# Shaping an antibody Fv against ribosome-binding factor A

An arginine projects from a β-strand of ribosome-binding factor A from Candidatus Buchananbacteria, offering a binder both a charged tip to pair with and a long stem to lean on. Around it lie strand lysines, short loops and a helix face.

Target sequence: MAGRMEKVDELIAQQLGQIIVSEVELPKGSIVTITNVKTSPDLKHAKVSLSILPDDNKREVMSLLINNAYEFQKILNEKVTLRSVPKLRFQIDDSGQKAAELEALLDNLQ

Starting Fv: VH: EVQLVQSGPELKKPGASVKVSCKASGYIFELYEYNWVRQAPGQGLEWMGWIFGLPIETTYADDFKGRFVFSLDTSVSTAYLQISSLKAEDTAVYYCERDNSGDNWGQGTLVTVSS VL: DIQVTQSPSSLSASVGDRVTITCITSTDIDNSLNWYQQKPGKVPKLLISGASKLQPGVPSRFSGSGSGTDFTLTISSLQPEDVATYYCLQKIAQHKTFGQGTKVEIK

A model of the two together, with the target as the first chain:
């Protein structure tokens, strides 16, 4: 059970990463990272956590991904041979930004 | 800094309605999930459901289907909980919470329903 | 419908004691479990996310462990400021579930 869920999460992360790169052009200088995928035990939903940099581009990038979510979902459904492919839901992950901000502050104390 | 500021306490009679607000600041409002959590006096935390703004989607815990309605107003960055046909057992503190970004809770709104 | 059974419902311990609180879920939730602390009259505070990830600013005497269905919050050396009610929350499904809470007091 635990190994199956981890495999589903990894498959979705890998395929979705490729799909995003092939289907949309991100604003210049933007970086999007899939930081985590968590699929529900009933395999109906998958939470896709994203880190988006720089902050100034966060809204534009997020809107672009959400506006294309139906197409990403369609392609994922075609590429994956899962019995039931989870519905994708995007969310922002700010944890890495908080850590980087703290380290920058500490560096300035030299 | 992200803040969730909730509306003030409410005193209501049975059968009335109440609308609790949860105003967000310092971030892109519609890109996050907003949870509502109830805590009756002396009781534990009870997850009521969530609402997500883009695309609009809601989920209610089974005990909260019916009289409880979540909504968002993106123009003022505010999430709402509306409770209709208030009962005495609705007396509780109601919290809003933003998921996905550390620990972000509103201060709570006490709703008191009494004759 | 994922059930979460938290135990004990309350406990009383001395300063310096090791305290252990458990949550058991009705189905495998991987590591999608948070631990919260709520002091009297205060809002809940996130201590641990993802079963074991200690949040910034949380004392290192707090630790979380477990995966699948069995989860534990440990306070290695109880301090007076740890008097609170503790809750676990499963968040893997669309419907989230809090444990019933564990009230921790000092003897």
């Amino acid at each position: 059970m635990a190994g199956r869920m981890e495999k589903v999460d990894e498959l979705i992360a890998q395929q979705l990463g490729q799909i995003i790169v092939s289907e949309v052009e991100l604003p210049k200088g933007s970086i999007v990272t899939i930081t985590n995928v968590k699929t529900s035990p009933d395999l109906k939903h998958a939470k896709v956590s994203l880190s988006i940099l720089p902050d100034d581009n966060k809204r534009e990038v997020m809107s672009l991904l959400i506006n294309n979510a139906y197409e990403f979902q369609k392609i994922l459904n075609e590429k994956v041979t899962l019995r039931s492919v989870p519905k994708l839901r995007f969310q922002i992950d700010d944890s890495g930004q908080k850590a980087a901000e703290l380290e920058a502050l500490l560096d300035n104390l030299q | 800094e992200v803040q969730l500021v909730q509306s003030g306490p409410e005193l209501k009679k049975p059968g009335a309605s109440v609308k609790v607000s949860c105003k967000a600041s310092g971030y892109i409002f519609e890109l996050y999930e907003y949870n509502w959590v109830r805590q009756a006096p002396g009781q534990g935390l009870e997850w009521m459901g969530w609402i997500f703004g883009l695309p609009i989607e809601t989920t209610y815990a089974d005990d909260f289907k019916g009289r409880f309605v979540f909504s968002l107003d993106t123009s003022v960055s505010t999430a709402y909980l509306q409770i209709s046909s208030l009962k005495a057992e609705d007396t509780a503190v109601y919290y809003c919470e933003r998921d996905n970004s550390g620990d972000n809770w509103g201060q709570g709104t006490l709703v008191t329903v009494s004759s | 419908d994922i059930q979460v059974t938290q135990s004990p419902s309350s406990l009383s311990a001395s300063v310096g004691d090791r305290v252990t609180i458990t949550c058991i879920t009705s189905t495998d939730i991987d590591n999608s479990l948070n631990w919260y602390q709520q002091k009297p009259g205060k809002v809940p505070k996130l201590l641990i996310s993802g079963a074991s990830k200690l949040q910034p600013g949380v004392p290192s005497r707090f630790s979380g462990s477990g995966s699948g269905t069995d989860f534990t919050l440990t306070i290695s050396s109880l301090q007076p400021e740890d008097v609170a009610t503790y809750y676990c929350l499963q968040k893997i499904a669309q419907h989230k579930t809090f444990g019933q809470g564990t009230k921790v007091e000092i003897k």

Every structure and binding outcome described here is computed, and none is measured. Numbering runs sequentially along each chain and follows no antibody scheme. Binder residues are marked VH or VL, and unmarked residues belong to the target.

At the start, the arginine, Arg89, pairs with VH Glu33 and rests against VH Trp50 and VH Phe52. Each variant is made from the baseline, the best design so far, and compared with it.

## The VL CDR3 contacts

The replacement VL Q94L removes a glutamine that lies against His45 and hydrogen-bonds to it. Next to the starting design, the variant is predicted to bind better, and it becomes the baseline. The leucine still touches His45 and also reaches Arg89, suggesting that nonpolar packing here repays the lost hydrogen bond.

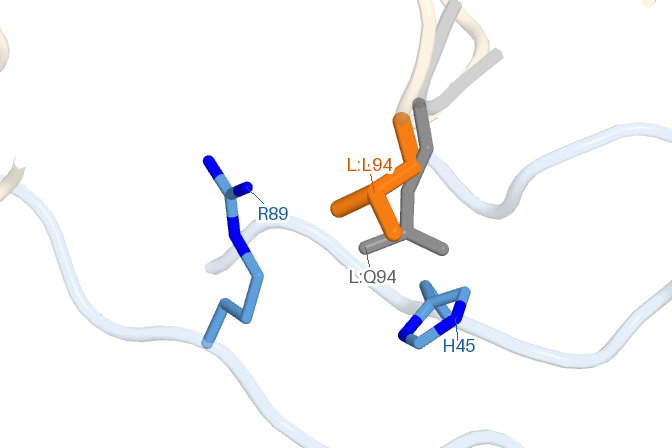
VL Q94L is shown with the old side chain in gray, the new one in orange, and target His45 and Arg89 in blue. Dashes in these pictures mark polar contacts in a single prediction; the text goes by what most predictions agree on, which may be fewer bonds.

VL I92Q puts an amide in place of an isoleucine resting on Pro41. The change hurts predicted binding severely and is dropped. No reliable placement on the target emerges, so new contacts cannot be read. The proline ring probably needs a hydrophobic partner.

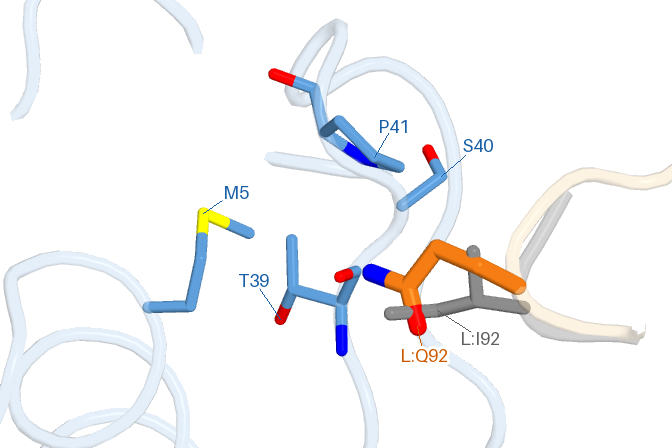
VL I92Q is laid onto the earlier design's pose, near target Met5, Thr39, Ser40 and Pro41.

## The VH loops and their surroundings

VH Y32F removes the hydroxyl from a tyrosine that contacts Ile92 and Asp94 and hydrogen-bonds to the latter. Against the baseline, it is predicted to make a poorer binder, and the tyrosine stays. Phenylalanine holds no lasting contact, although VH Ser101 gains a hydrogen bond to Asp94. The hydroxyl may be what anchors the ring.

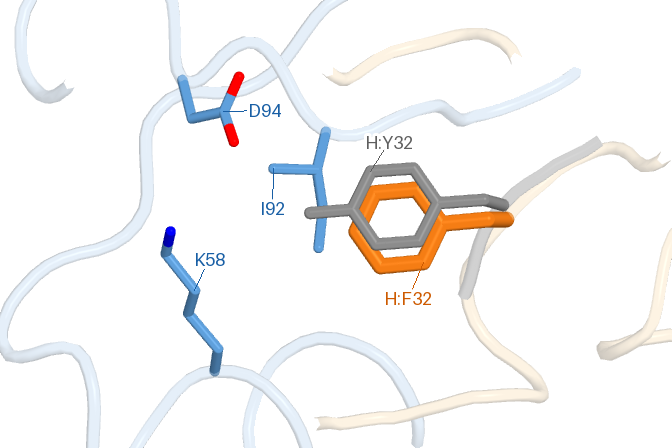
VH Y32F is shown with target Lys58, Ile92 and Asp94.

VH L54F enlarges a leucine that touches Ser63 on the helix. The variant is modelled to bind worse than the baseline and is set aside. The ring spreads across Met62, Ser63 and Ile66, while VL Leu94 loses Arg89. A rigid, bulky group may gain local contact at the expense of fit elsewhere.

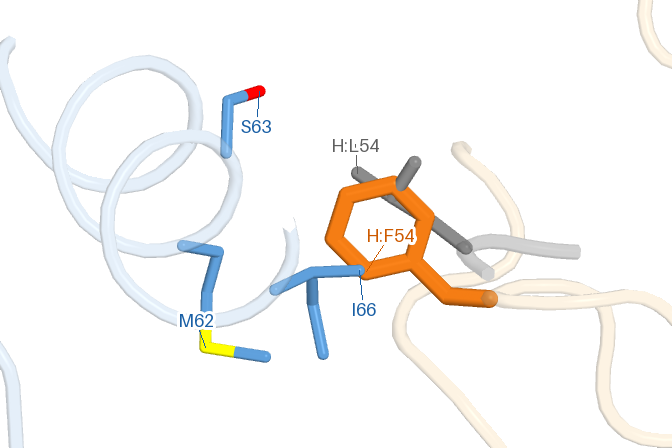
VH L54F is shown with target Met62, Ser63 and Ile66.

VH N100D gives a negative charge to a position that, in this baseline, only grazes Ile92 and Asp94. The change is about neutral for predicted binding and is not kept. The aspartate sits near the like-charged Asp94, and VH Pro55 loses Ile66. Solvent may soften the repulsion at so loose a contact.

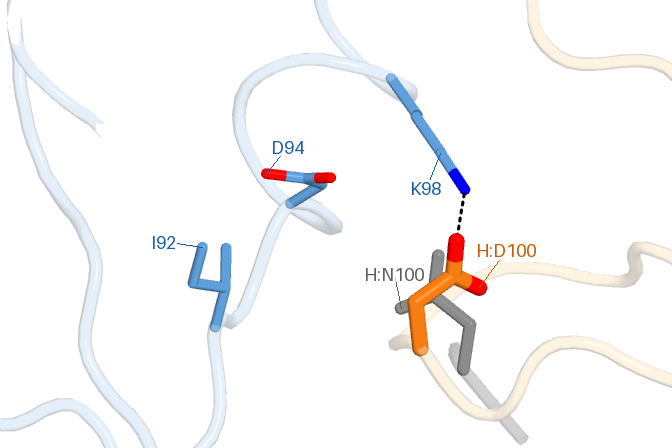
VH N100D is shown with target Ile92, Asp94 and Lys98.

One variant combines VH Y32H, VH L54M and VL N31E. Beforehand, the tyrosine engages Ile92 and Asp94, the leucine touches Ser63, and the asparagine hydrogen-bonds to Lys38. Together the replacements are predicted to leave a poorer binder than the baseline, and none is carried forward.

The Fv shifts on the target. VH Met54 meets Leu65, Ile66 and Phe90, bonding backbone to backbone with the last, and VH Glu33 gains a salt bridge to Lys47. However, VH His32 keeps only Ile92, VL Glu31 finds no stable partner, and VH Glu30 loses its salt bridge to Arg59. The lost polar contacts may outweigh the gains, but no single replacement can be blamed.

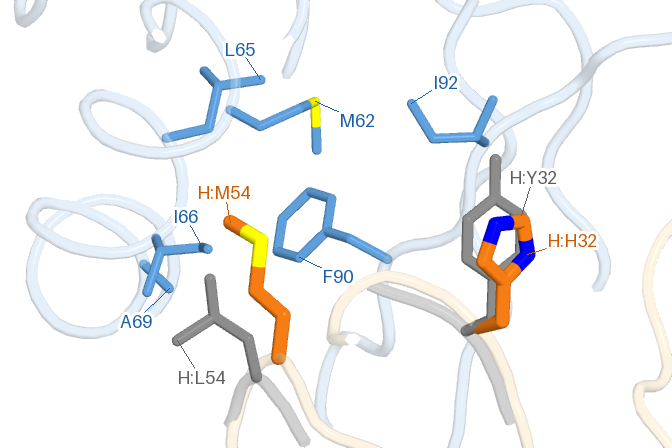
VH L54M and VH Y32H are shown with the old binder laid onto the new pose, near target Met62, Leu65, Ile66, Phe90 and Ile92.

## VL CDR1 and the strand lysines

VL S32D replaces a serine that just brushes Lys38. This variant is predicted to bind better than the baseline and takes its place. The aspartate forms a salt bridge with Lys47. VL Lys91 now also lies close to Lys47, so the carboxylate plausibly helps by offsetting a cluster of positive charge.

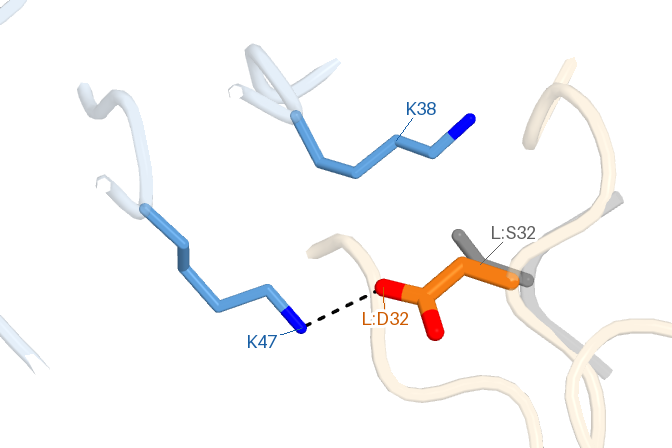
VL S32D is shown with target Lys38 and Lys47.

VL D30R reverses the charge of an aspartate that pairs with Lys38 but lies near Asp9. The change has little effect on computed binding, and the aspartate remains. Arginine pairs with Asp9, lies along Met5 and Glu6, and hydrogen-bonds to the Met5 backbone. With both charges within reach, one partner apparently substitutes for the other.

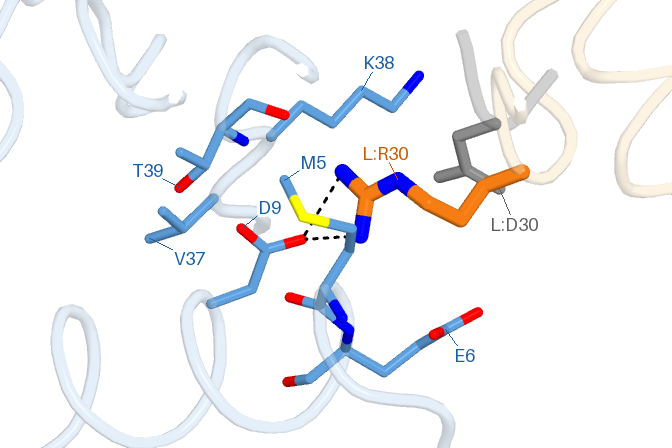
VL D30R is shown with target Met5, Glu6, Asp9 and Lys38.

## VH CDR2 and the helix face

VH P55V exchanges a proline that sits against Ile66. It is predicted to leave binding essentially unchanged and is not adopted. Valine touches the same residue, while neighbouring contacts rearrange. Either small nonpolar side chain seems adequate.

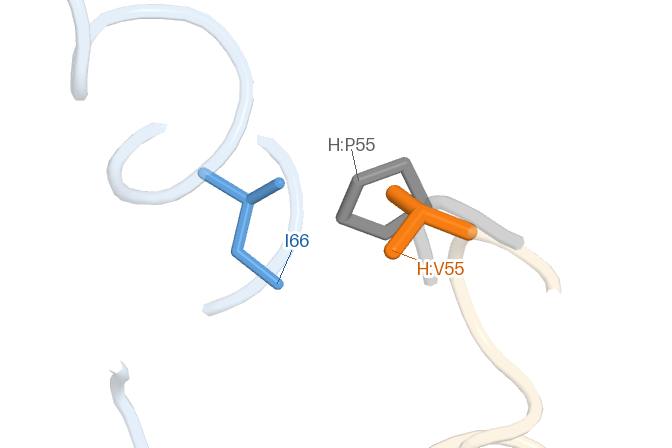
VH P55V is shown with target Ile66.

VH L54M, now made alone, replaces a leucine that contacts Ser63 and Ile66 in the current baseline. The two designs are expected to bind about equally well, so leucine stays. Methionine keeps the same partners, perhaps because its flexible chain adapts to the helix more readily than an aromatic ring does.

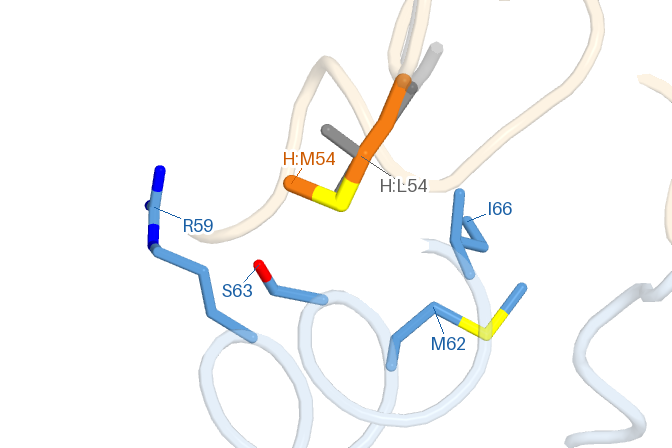
VH L54M is shown with target Arg59, Met62, Ser63 and Ile66.

## Lys47 and the Pro41 loop

VL D32W puts an indole in place of the aspartate paired with Lys47. The change greatly hurts predicted binding and is discarded. The variant has no dependable bound arrangement. Since serine also lacks the salt bridge yet supports a modelled complex, tryptophan's bulk probably adds to the cost of losing the charge.

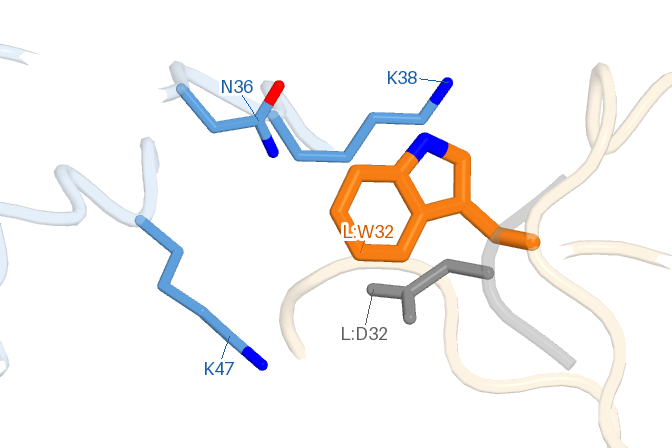
VL D32W is shown with target Asn36, Lys38 and Lys47.

VL A93R lengthens an alanine in slight contact with Ser40. Against the baseline, it is predicted to make a far poorer binder, and alanine is retained. The arginine gains a salt bridge to Asp42, but VL Ile92 loses Thr39, and Arg89 switches from VH Glu33 to VH Glu57. Accommodating the long side chain may disturb the wider interface.

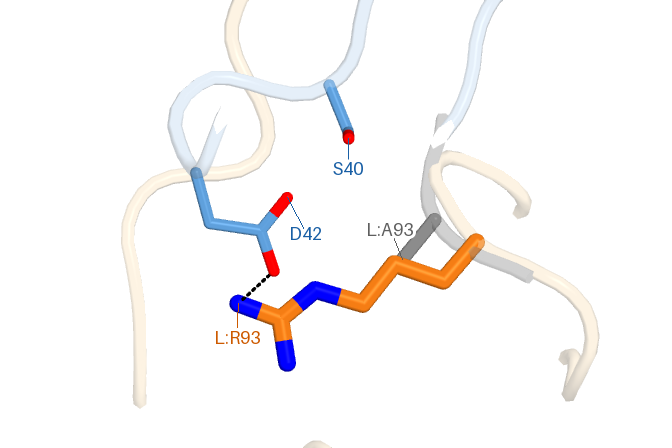
VL A93R is shown with target Ser40 and Asp42.

## Around Arg89

The next variant combines VH I28T, VH F52Q and VH I56F. VH Ile28 rests against Arg59, VH Phe52 now only skims Arg89 and Phe90, and VH Ile56 has no persistent target contact. The variant is predicted to bind better, and all three replacements enter the baseline.

VH Gln52 hydrogen-bonds to Arg89, VH Thr28 scarcely reaches Arg59, and VH Phe56 still lacks a steady partner. VL Leu94 regains the Arg89 contact it lost when VL Asp32 was introduced. Better engagement of Arg89 is a possible explanation, but the replacements cannot be credited separately.

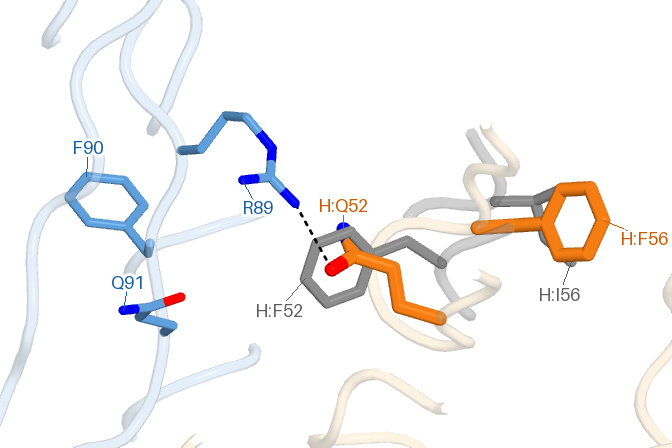
VH F52Q and VH I56F are shown with target Arg89, Phe90 and Gln91.

VH Q52M removes the amide that hydrogen-bonds to Arg89. The change is roughly neutral for modelled binding, and glutamine is kept. Methionine makes only a glancing contact with Phe90. The hydrogen bond thus appears dispensable and is unlikely by itself to explain the preceding gain.

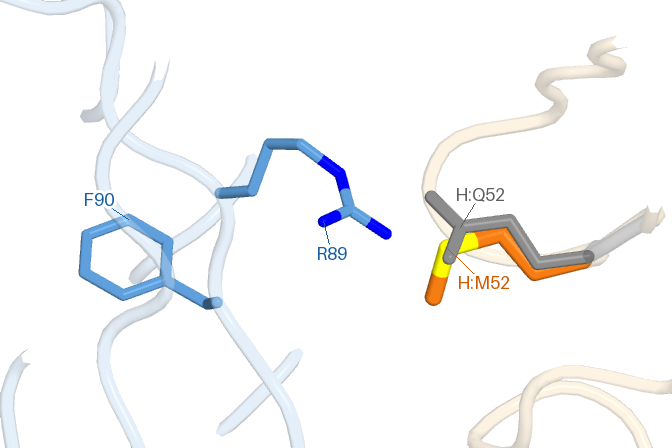
VH Q52M is shown with target Arg89 and Phe90.

## The charged edge at Lys38

VL D30I replaces the aspartate that lies against Lys38 and pairs with it, close to Glu6 and Asp9. It is predicted to leave a poorer binder than the baseline and is not kept. Isoleucine touches Met5, Glu6 and Lys38 but cannot form a salt bridge. Aspartate and arginine both can, which suggests that charge pairing matters more here than packing.

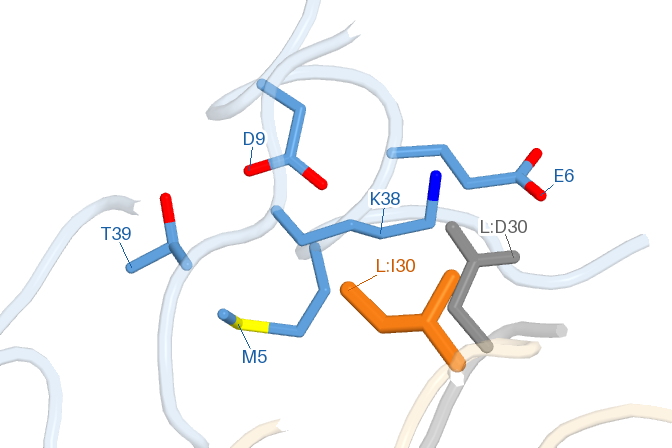
VL D30I is shown with target Met5, Glu6, Asp9 and Lys38.

## The whole interface

The best design carries VH I28T, VH F52Q, VH I56F, VL S32D and VL Q94L. It is predicted to bind far better than the start, with moderate confidence in the modelled interface.

Final Fv: VH: EVQLVQSGPELKKPGASVKVSCKASGYTFELYEYNWVRQAPGQGLEWMGWIQGLPFETTYADDFKGRFVFSLDTSVSTAYLQISSLKAEDTAVYYCERDNSGDNWGQGTLVTVSS VL: DIQVTQSPSSLSASVGDRVTITCITSTDIDNDLNWYQQKPGKVPKLLISGASKLQPGVPSRFSGSGSGTDFTLTISSLQPEDVATYYCLQKIALHKTFGQGTKVEIK

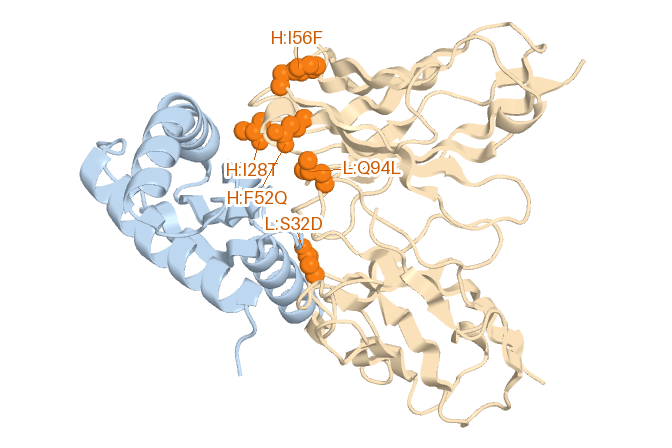
The final complex is shown with the target in pale blue, the binder in pale orange, and side chains that differ from the start as orange spheres.

On VL, the predictions favor aliphatic side chains at position 92, against Pro41, and position 94, against His45 and Arg89. They also favor a small acid at VL 32 for Lys47 and a charged residue of either sign at VL 30. On VH, they favor tyrosine at position 32 for Ile92 and Asp94, and leucine or methionine at position 54 for the helix, while positions 52 and 55 tolerate some variation. VH Glu30 and VH Leu31 at the helix, and VH Glu33 and VH Trp50 at Arg89, also support the modelled interface, though no variant tests them.

The predictions weigh most heavily against a polar residue at VL 92 and bulk at VL 32 or VL 93. They also disfavor an aromatic ring at VH 54, a nonpolar residue at VL 30 and loss of the VH Tyr32 hydroxyl. On this surface, a new contact appears useful only when the surrounding fit can accommodate it.